Side-chain recognition between a nanobody and a metallophosphoesterase family protein

A glutamate stands out on one strand of the target, a metallophosphoesterase family protein from Pseudomonadota. It shares the site with a histidine, a patch of aliphatic strand residues and a helix bearing a lysine and an arginine. The binder is a nanobody of 119 residues.

Target sequence: MRLIHTSDWHLGQTLHGQDRDHEHARFLDWLLRQLEEQRADVLLIAGDIFDTINPPLKAQERLYDFIVSAHRRLPRLEIVMIAGNHDSGARIELPAPLMKRLNAHAIGRIGWGEVSLHHF

Starting nanobody: QVQLVESGGGLVQAGGTLKLSCAASGSISGIIKMAWYRQAPGKQRELVASINDDGGTFYADSVKGRFTISKDNAENTLYLRMNSLKPEDTAVYYCKALDLEGDDADIYWGQGTQVTVSS

Predicted structure:
């Protein structure tokens, strides 16, 4: 079983008033290649996936595109997203049935009603 | 450690029904998802159905409406009721559990049970 653990992505972050979308896109492309090269069984994303509770649309599109691309390349990959402090109330706009089709799991019920955090 | 033991496979005529069981034992409190996969000869193992710890289910399009996944929490047993079986459902069926404890995740597989559907 091959597990890749990542954390604290902070999608939507800016530095000195400039968004870092290009840097996040390069990181996600690199991660896709790592998942494929190592034939990962699980991707664990812990901590702050988004930089704010209300992430910009571009940051949300980055996450969605990544999950779809990862599932396409590794159809059996399990993606587990564990809510961080900044993700409390954060919105992942994908509905639960679509997430399950893509083997993606959001622990802490991000974006689908009452927020519930599991201890980690 | 989680141990998964499948049973209930066998030979059945097309149109028939089977019910598969997967008994889970060991350190099972961290399981967040259980699933059935199947592998036909010469093909890749594919997801058939899954059930999360909150009861949410998913079904592959090829089995939707014919198969039902369920879990008995008192007995820690996962089920797959397969109705209207077709020859293309012939495969070894595997039970899978996704376990999460803290920041660590593990995947467990059963040994599989053969299902053969004759025309």
């Amino acid at each position: 079983m091959r597990l890749i653990h990542t954390s604290d992505w902070h999608l939507g972050q800016t530095l000195h008033g400039q968004d870092r979308d290009h840097e996040h896109a390069r990181f996600l492309d690199w991660l896709l290649r790592q998942l494929e090269e190592q034939r990962a069984d699980v991707l664990l994303i812990a901590g702050d996936i988004f930089d704010t509770i209300n992430p910009p649309l571009k940051a949300q599109e980055r996450l969605y595109d990544f999950i779809v691309s990862a599932h396409r390349r590794l159809p059996r990959l399990e993606i587990v997203m564990i809510a961080g402090n900044h993700d409390s109330g954060a919105r992942i706009e994908l509905p639960a049935p679509l997430m399950k089709r893509l083997n993606a799991h959001a622990i802490g019920r991000i974006g689908w009603g009452e927020v519930s955090l599991h201890h980690f | 450690q989680v141990q998964l033991v499948e049973s209930g496979g066998g030979l059945v005529q097309a149109g028939g029904t089977l019910k598969l069981s997967c008994a889970a034992s060991g350190s099972i409190s961290g399981i967040i998802k259980m699933a059935w996969y199947r592998q036909a000869p010469g093909k890749q193992r594919e997801l058939v159905a899954s059930i999360n710890d909150d009861g949410g289910t998913f079904y592959a399009d090829s089995v939707k409406g014919r198969f039902t996944i369920s879990k008995d929490n008192a007995e820690n047993t996962l089920y797959l009721r397969m109705n209207s079986l077709k020859p293309e459902d012939t495969a070894v069926y595997y039970c899978k559990a996704l376990d999460l404890e803290g920041d660590d995740a593990d995947i467990y597989w059963g040994q599989g049970t053969q299902v053969t559907v004759s025309s």

All structures and binding outcomes here are computed, and none has been tested by experiment. Numbering runs sequentially along each chain and follows no antibody scheme.

In the starting model, that glutamate, E78, forms salt bridges with the binder's K33 in CDR1 and K96 in CDR3. The binder's L98 rests against target E78 and H105, while its F58 in CDR2 lies on the target's helical K100 and R101. This design is the first running best.

Variant K96I+L98H+L100W is predicted to be a severely compromised binder. In CDR3, it removes a salt bridge to target E78, makes L98 polar and puts a bulky indole where L100 meets target V80, I82 and I107. The variant cannot be placed reliably on the target, so lost charge and crowding both remain possible causes.

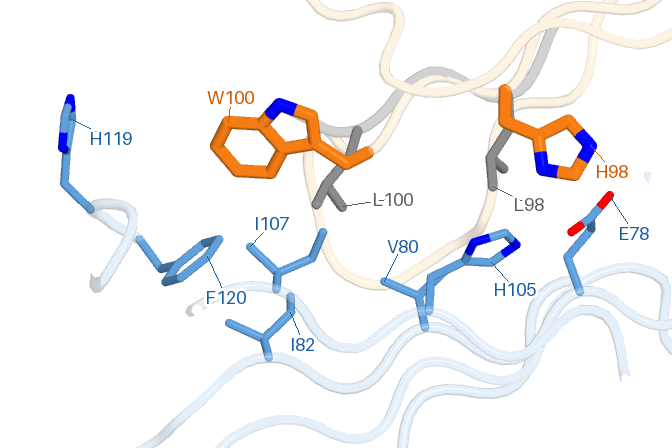
L100W and L98H overlaid on the earlier pose near target E78, V80, I82 and H105, with old side chains gray, new ones orange and target residues blue. Here and below, any dashes link polar atoms that lie close in one sampled model; some don't hold up in repeat predictions, and the text doesn't count them.

If N52F+I107V is made, binding is predicted to be better. In CDR2, N52 only grazes target K100 and H105, whereas phenylalanine packs against both. In CDR3, the shorter V107 eases away from target D41 and V42. The binder's K33 also gains a hydrogen bond to target H105, and framework R45 and W109 settle against target R76. The ring's added surface plausibly helps, though neither replacement is tested alone. Both are carried forward.

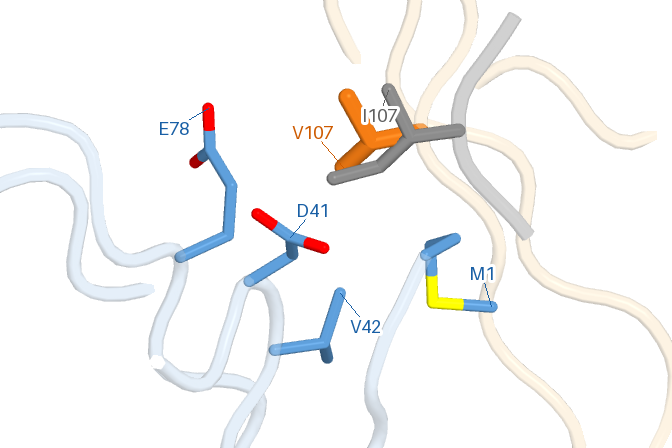
I107V beside target M1, D41, V42 and E78.

When I32M+D103M+V107Y is introduced into the running best, modelled binding declines sharply. The binder's I32 in CDR1 had rested on target H105, while D103 and V107 had only brushed the surface. No dependable arrangement emerges to show the new contacts. Tyrosine may be too large for the space near target V42 and E78.

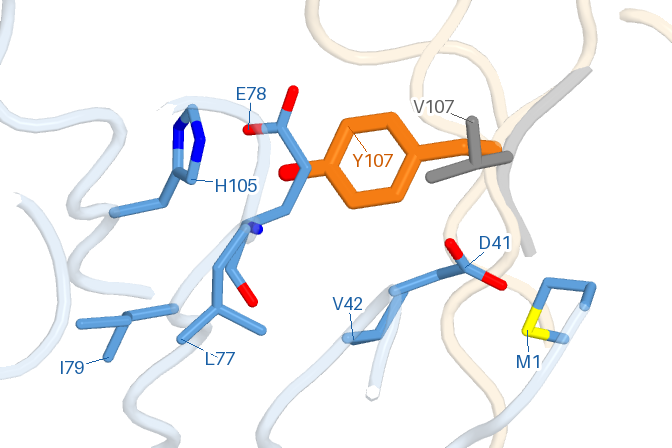
V107Y overlaid on the earlier pose near target D41, V42 and E78.

Consider K33L+T57Y+L98Y, which is expected to worsen binding greatly. Leucine cannot reproduce K33's salt bridge to target E78 or its hydrogen bonds to target N103 and H105. Tyrosines enlarge both L98, which shares the E78 and H105 surface, and T57, at the fringe of target K100. The binding geometry becomes uncertain, and the lost polar bonds are a reasonable suspect.

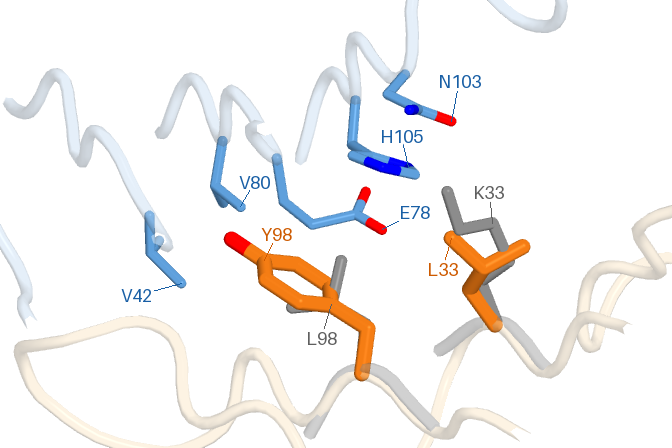
K33L and L98Y overlaid on the earlier pose near target E78, N103 and H105.

There is reason to expect that T57N+G102Y makes binding neither stronger nor weaker. Binder position 57 gives up its faint contact with target K100, and tyrosine at CDR3 position 102 skims target I82 just as glycine did. Both positions appear peripheral, and neither replacement is kept.

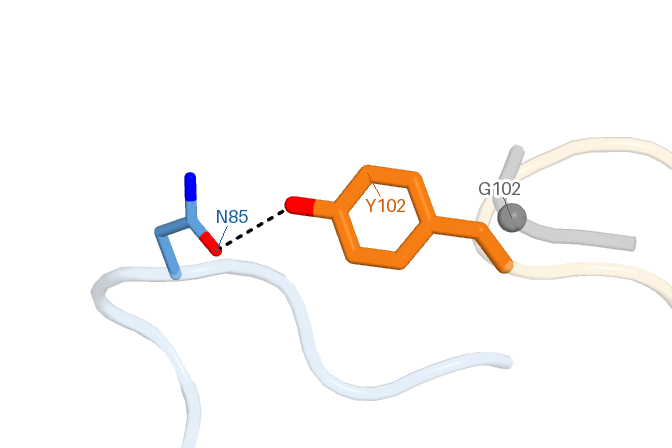
G102Y with target N85.

F58Y+L98Q+G102S is predicted to bind far more loosely than the running best. Each replacement adds polarity: F58 had lain on target K100 and R101, L98 on E78 and H105, and G102 near I82. Burying polar groups without partners could be costly, but the modelled complex is too uncertain to confirm this.

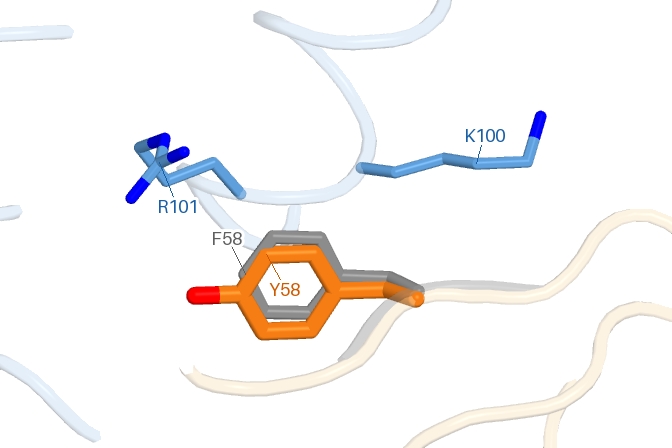
F58Y overlaid on the earlier pose beside target K100 and R101.

Variant F52D+F58Q+V107D behaves in the model as a much poorer binder and finds no convincing orientation. It strips the binder's rings from target K100 and R101 and brings a carboxylate toward the acidic target residues D41 and E78. Aspartate might seem a natural partner for K100, but any attraction is apparently outweighed by lost packing, repulsion or both.

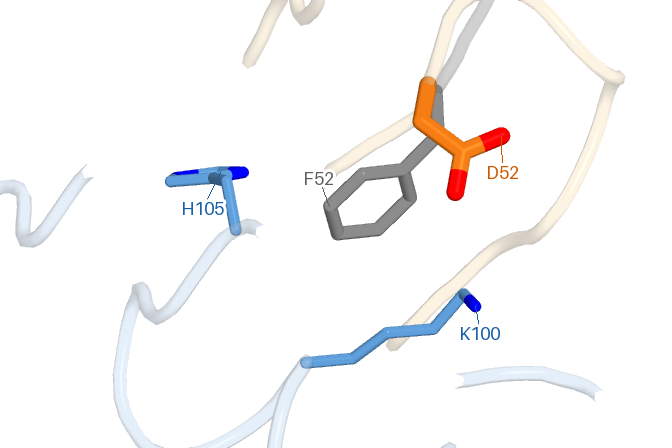
F52D overlaid on the earlier pose beside target K100 and H105.

If L100V is made, binding is expected to be better. In the running best, this CDR3 leucine leans on target I107, whereas valine packs against target V80. The binder's V107 also gains contact with target E78, while its F52 leaves target H105. The compact, branched side chain may let the loop sit more comfortably on the strands. This replacement earns the credit alone and is carried forward.

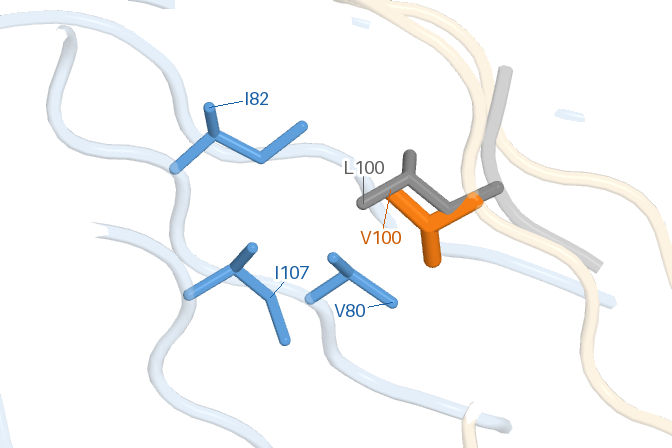
L100V with target V80, I82 and I107.

When I32Y+F52L+G102R is introduced, predicted binding falls steeply. The local contacts do little to explain it: Y32 keeps target H105 and adds I107, L52 still covers target K100, and R102 remains at the edge of target I82. The cost may lie elsewhere, since binder R45 loses its backbone hydrogen bond to target R76, and binder D54 its salt bridge to target K100.

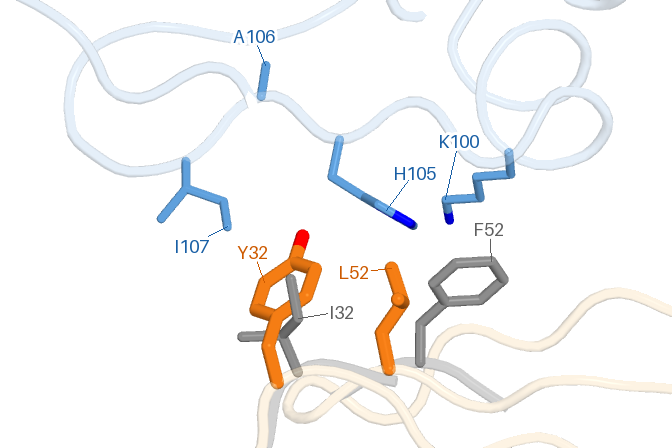
I32Y and F52L with target K100, H105, A106 and I107.

Consider F58L+D104L+A105P, which improves modelled binding. In CDR3, A105 had reached only target V80, whereas proline spreads across V42, L44 and V80. Its ring suits this aliphatic patch and may also stiffen the loop. L58 meets target K100 and R101, where F58 had by now held only R101, and L104 merely skirts target L3. Binder D103 gains packing on target I82, although V100 loosens from target V80 and framework K64 approaches the like charge of target R101. The three replacements share the credit and enter the running best together.

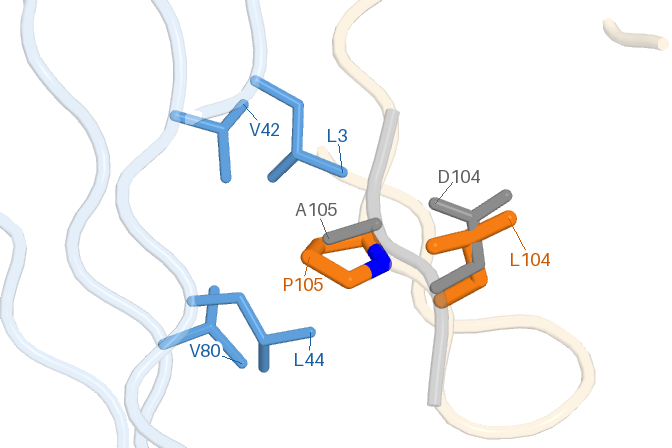
A105P and D104L with target L3, V42, L44 and V80.

There is reason to expect that K33L+F52Q makes binding much weaker. The binder again forfeits K33's bonds to target E78 and N103, this time along with the ring on target K100, and no trustworthy complex results. Both designs containing K33L fare badly, which suggests that the lysine matters without isolating its effect.

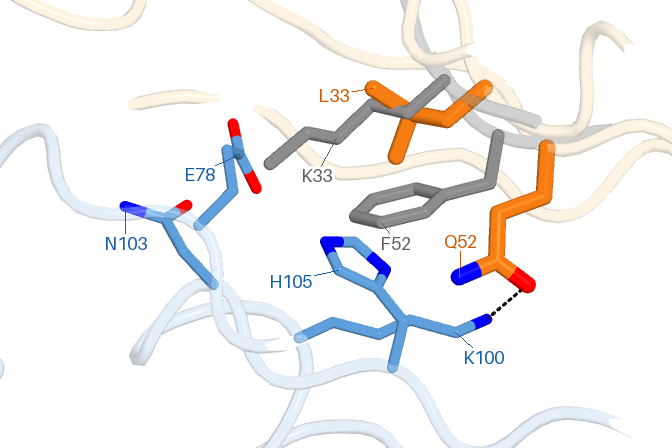
K33L and F52Q with target E78, K100, N103 and H105.

S29F+G56S+D103N is predicted to be indistinguishable from the running best. Position 29 in CDR1 makes no lasting contact before or after. S56 in CDR2 adds a hydrogen bond to target K100, and N103 lies against target I82 as the aspartate did, a contact that seems not to need a charge. None is retained.

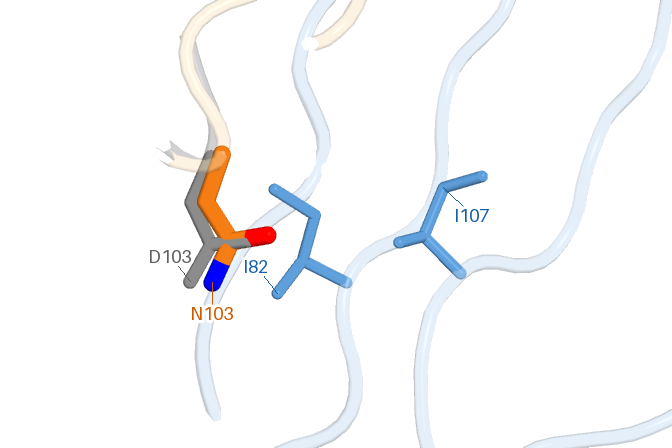
D103N with target I82 and I107.

Variant F52H+D103N is modelled as a binder equivalent to the running best, which stays unchanged. Histidine preserves the packing on target K100, and asparagine that on target I82. A different flat ring can apparently cover the lysine's methylene chain about as well as phenylalanine.

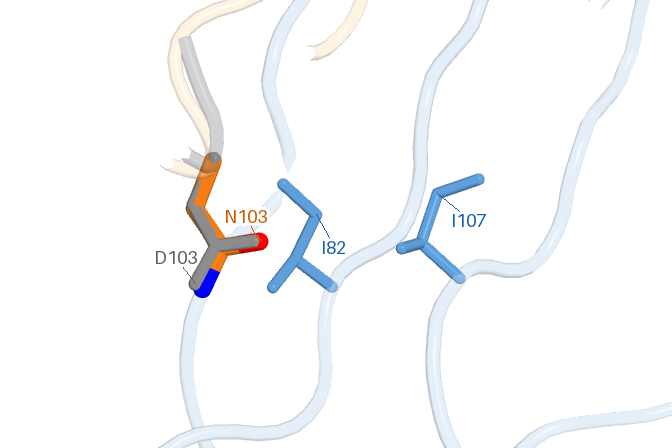
D103N beside target I82 and I107.

If G56S is made alone, predicted binding is comparable. Serine again forms a hydrogen bond to target K100 where glycine had no stable contact. An exposed lysine is already well hydrated, so exchanging water for a hydroxyl probably gains little. Glycine stays.

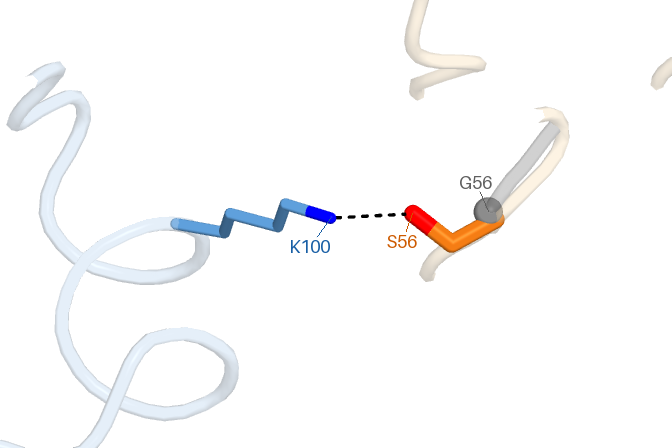
G56S with target K100.

When I32T+L58E+L98H is introduced, computed binding deteriorates greatly. The binder's I32 had covered target H105, L58 the helical K100 and R101, and L98 the strand residues E78, V80 and H105. The model cannot place their polar successors with confidence. Loss of nonpolar packing is a plausible cause, and offering glutamate to the basic helix does not rescue the design.

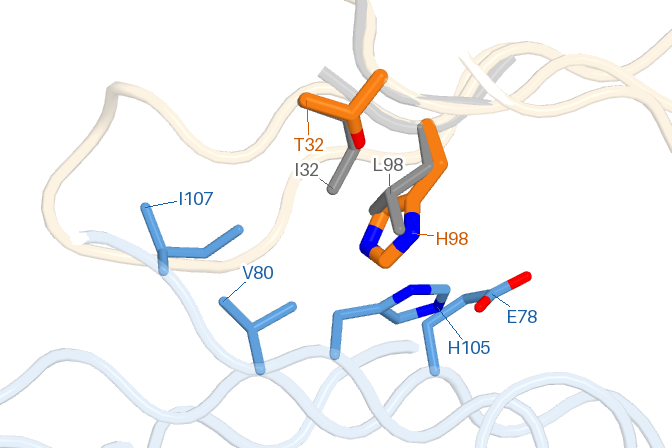
L98H and I32T overlaid on the earlier pose near target E78, V80, H105 and I107.

Consider F52Y, which is predicted to worsen binding. Tyrosine still packs on target K100 and adds a hydrogen bond to its backbone. Farther away, binder P105 gains target L3 while binder D103 loses target I82. These contacts do not clearly explain the decline; accommodating the hydroxyl may cost more than its bond returns.

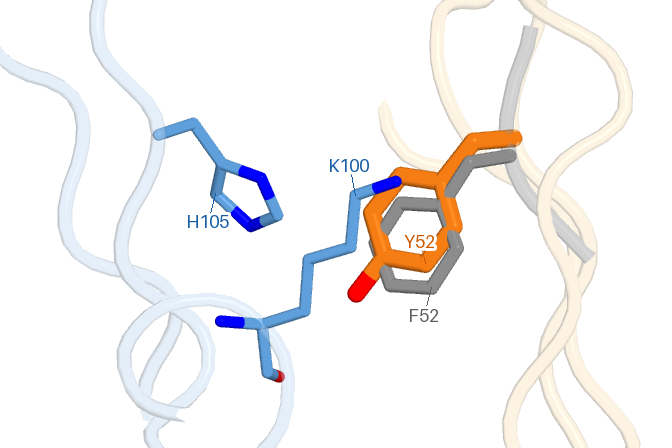
F52Y with target K100 and H105.

There is reason to expect that V100S+D103F makes binding far weaker. Serine trades valine's light touch on target V80 for an equally light one on target I107, and phenylalanine fails to hold the aspartate's contact with target I82. Binder P105 gains target L3, but this stretch of CDR3 seems to fit less well overall.

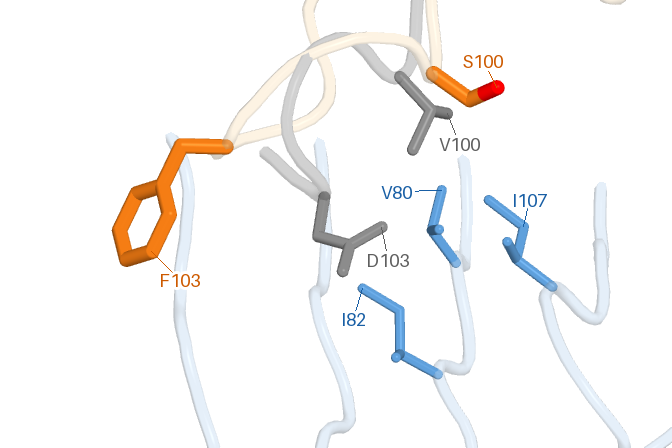
V100S and D103F with target V80, I82 and I107.

P105F+V107Y is expected to bind much more loosely than the running best. The binder's P105 had fitted against target V42, L44 and V80, and its V107 against V42 and E78. With aromatic residues in their place, no well-defined complex forms in the model. The strand surface probably leaves too little room for them.

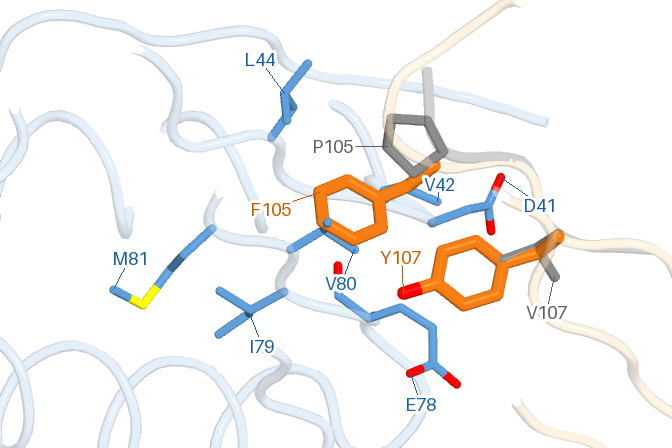
P105F and V107Y overlaid on the earlier pose near target V42, L44, E78 and V80.

Variant L58I is predicted to match the running best. Isoleucine lies against target K100 and R101 just as leucine does, suggesting that this contact needs nonpolar surface more than a particular branching pattern. Leucine is retained.

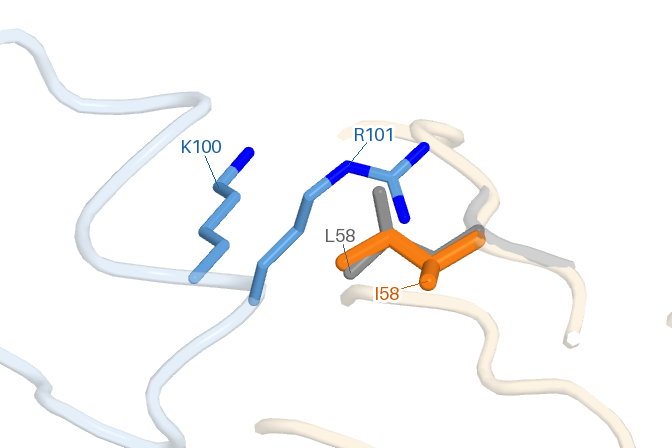
L58I with target K100 and R101.

The best design overall is N52F+F58L+L100V+D104L+A105P+I107V. It is predicted to bind far better than the starting nanobody, with moderate confidence in the modelled interface.

Final sequence: QVQLVESGGGLVQAGGTLKLSCAASGSISGIIKMAWYRQAPGKQRELVASIFDDGGTLYADSVKGRFTISKDNAENTLYLRMNSLKPEDTAVYYCKALDVEGDLPDVYWGQGTQVTVSS

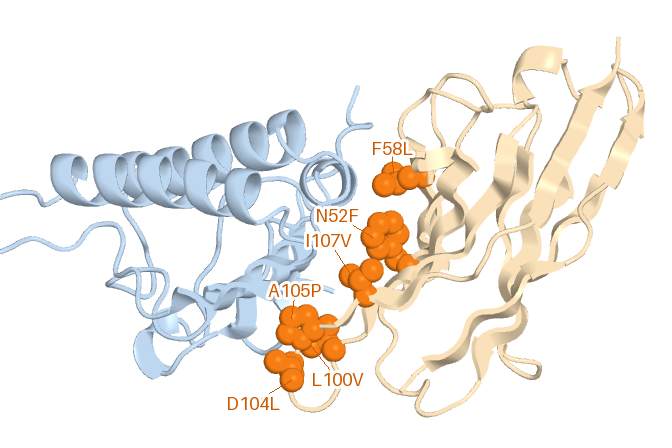
The whole final complex, with the target pale blue, the binder pale orange and side chains that differ from the start as orange spheres.

The predictions favor a binder that meets target E78 with lysines at positions 33 and 96, and covers target H105 with the aliphatic I32 and L98. Framework Y37, R45 and W109 support the interface at target R76. Against the target's helical K100 and R101, they favor packing supplemented by D54's salt bridge: phenylalanine or histidine at binder position 52, and leucine or isoleucine at 58. Toward the target's aliphatic strands, they favor compact CDR3 residues, with valine at 100 and 107 and proline at 105.

They disfavor tyrosine at binder position 52, and an added hydrogen bond to target K100 brings no predicted benefit in itself. On the less direct evidence of combined replacements, they also argue against removing either lysine, making position 98 polar, or placing large aromatic side chains at 100, 105 and 107.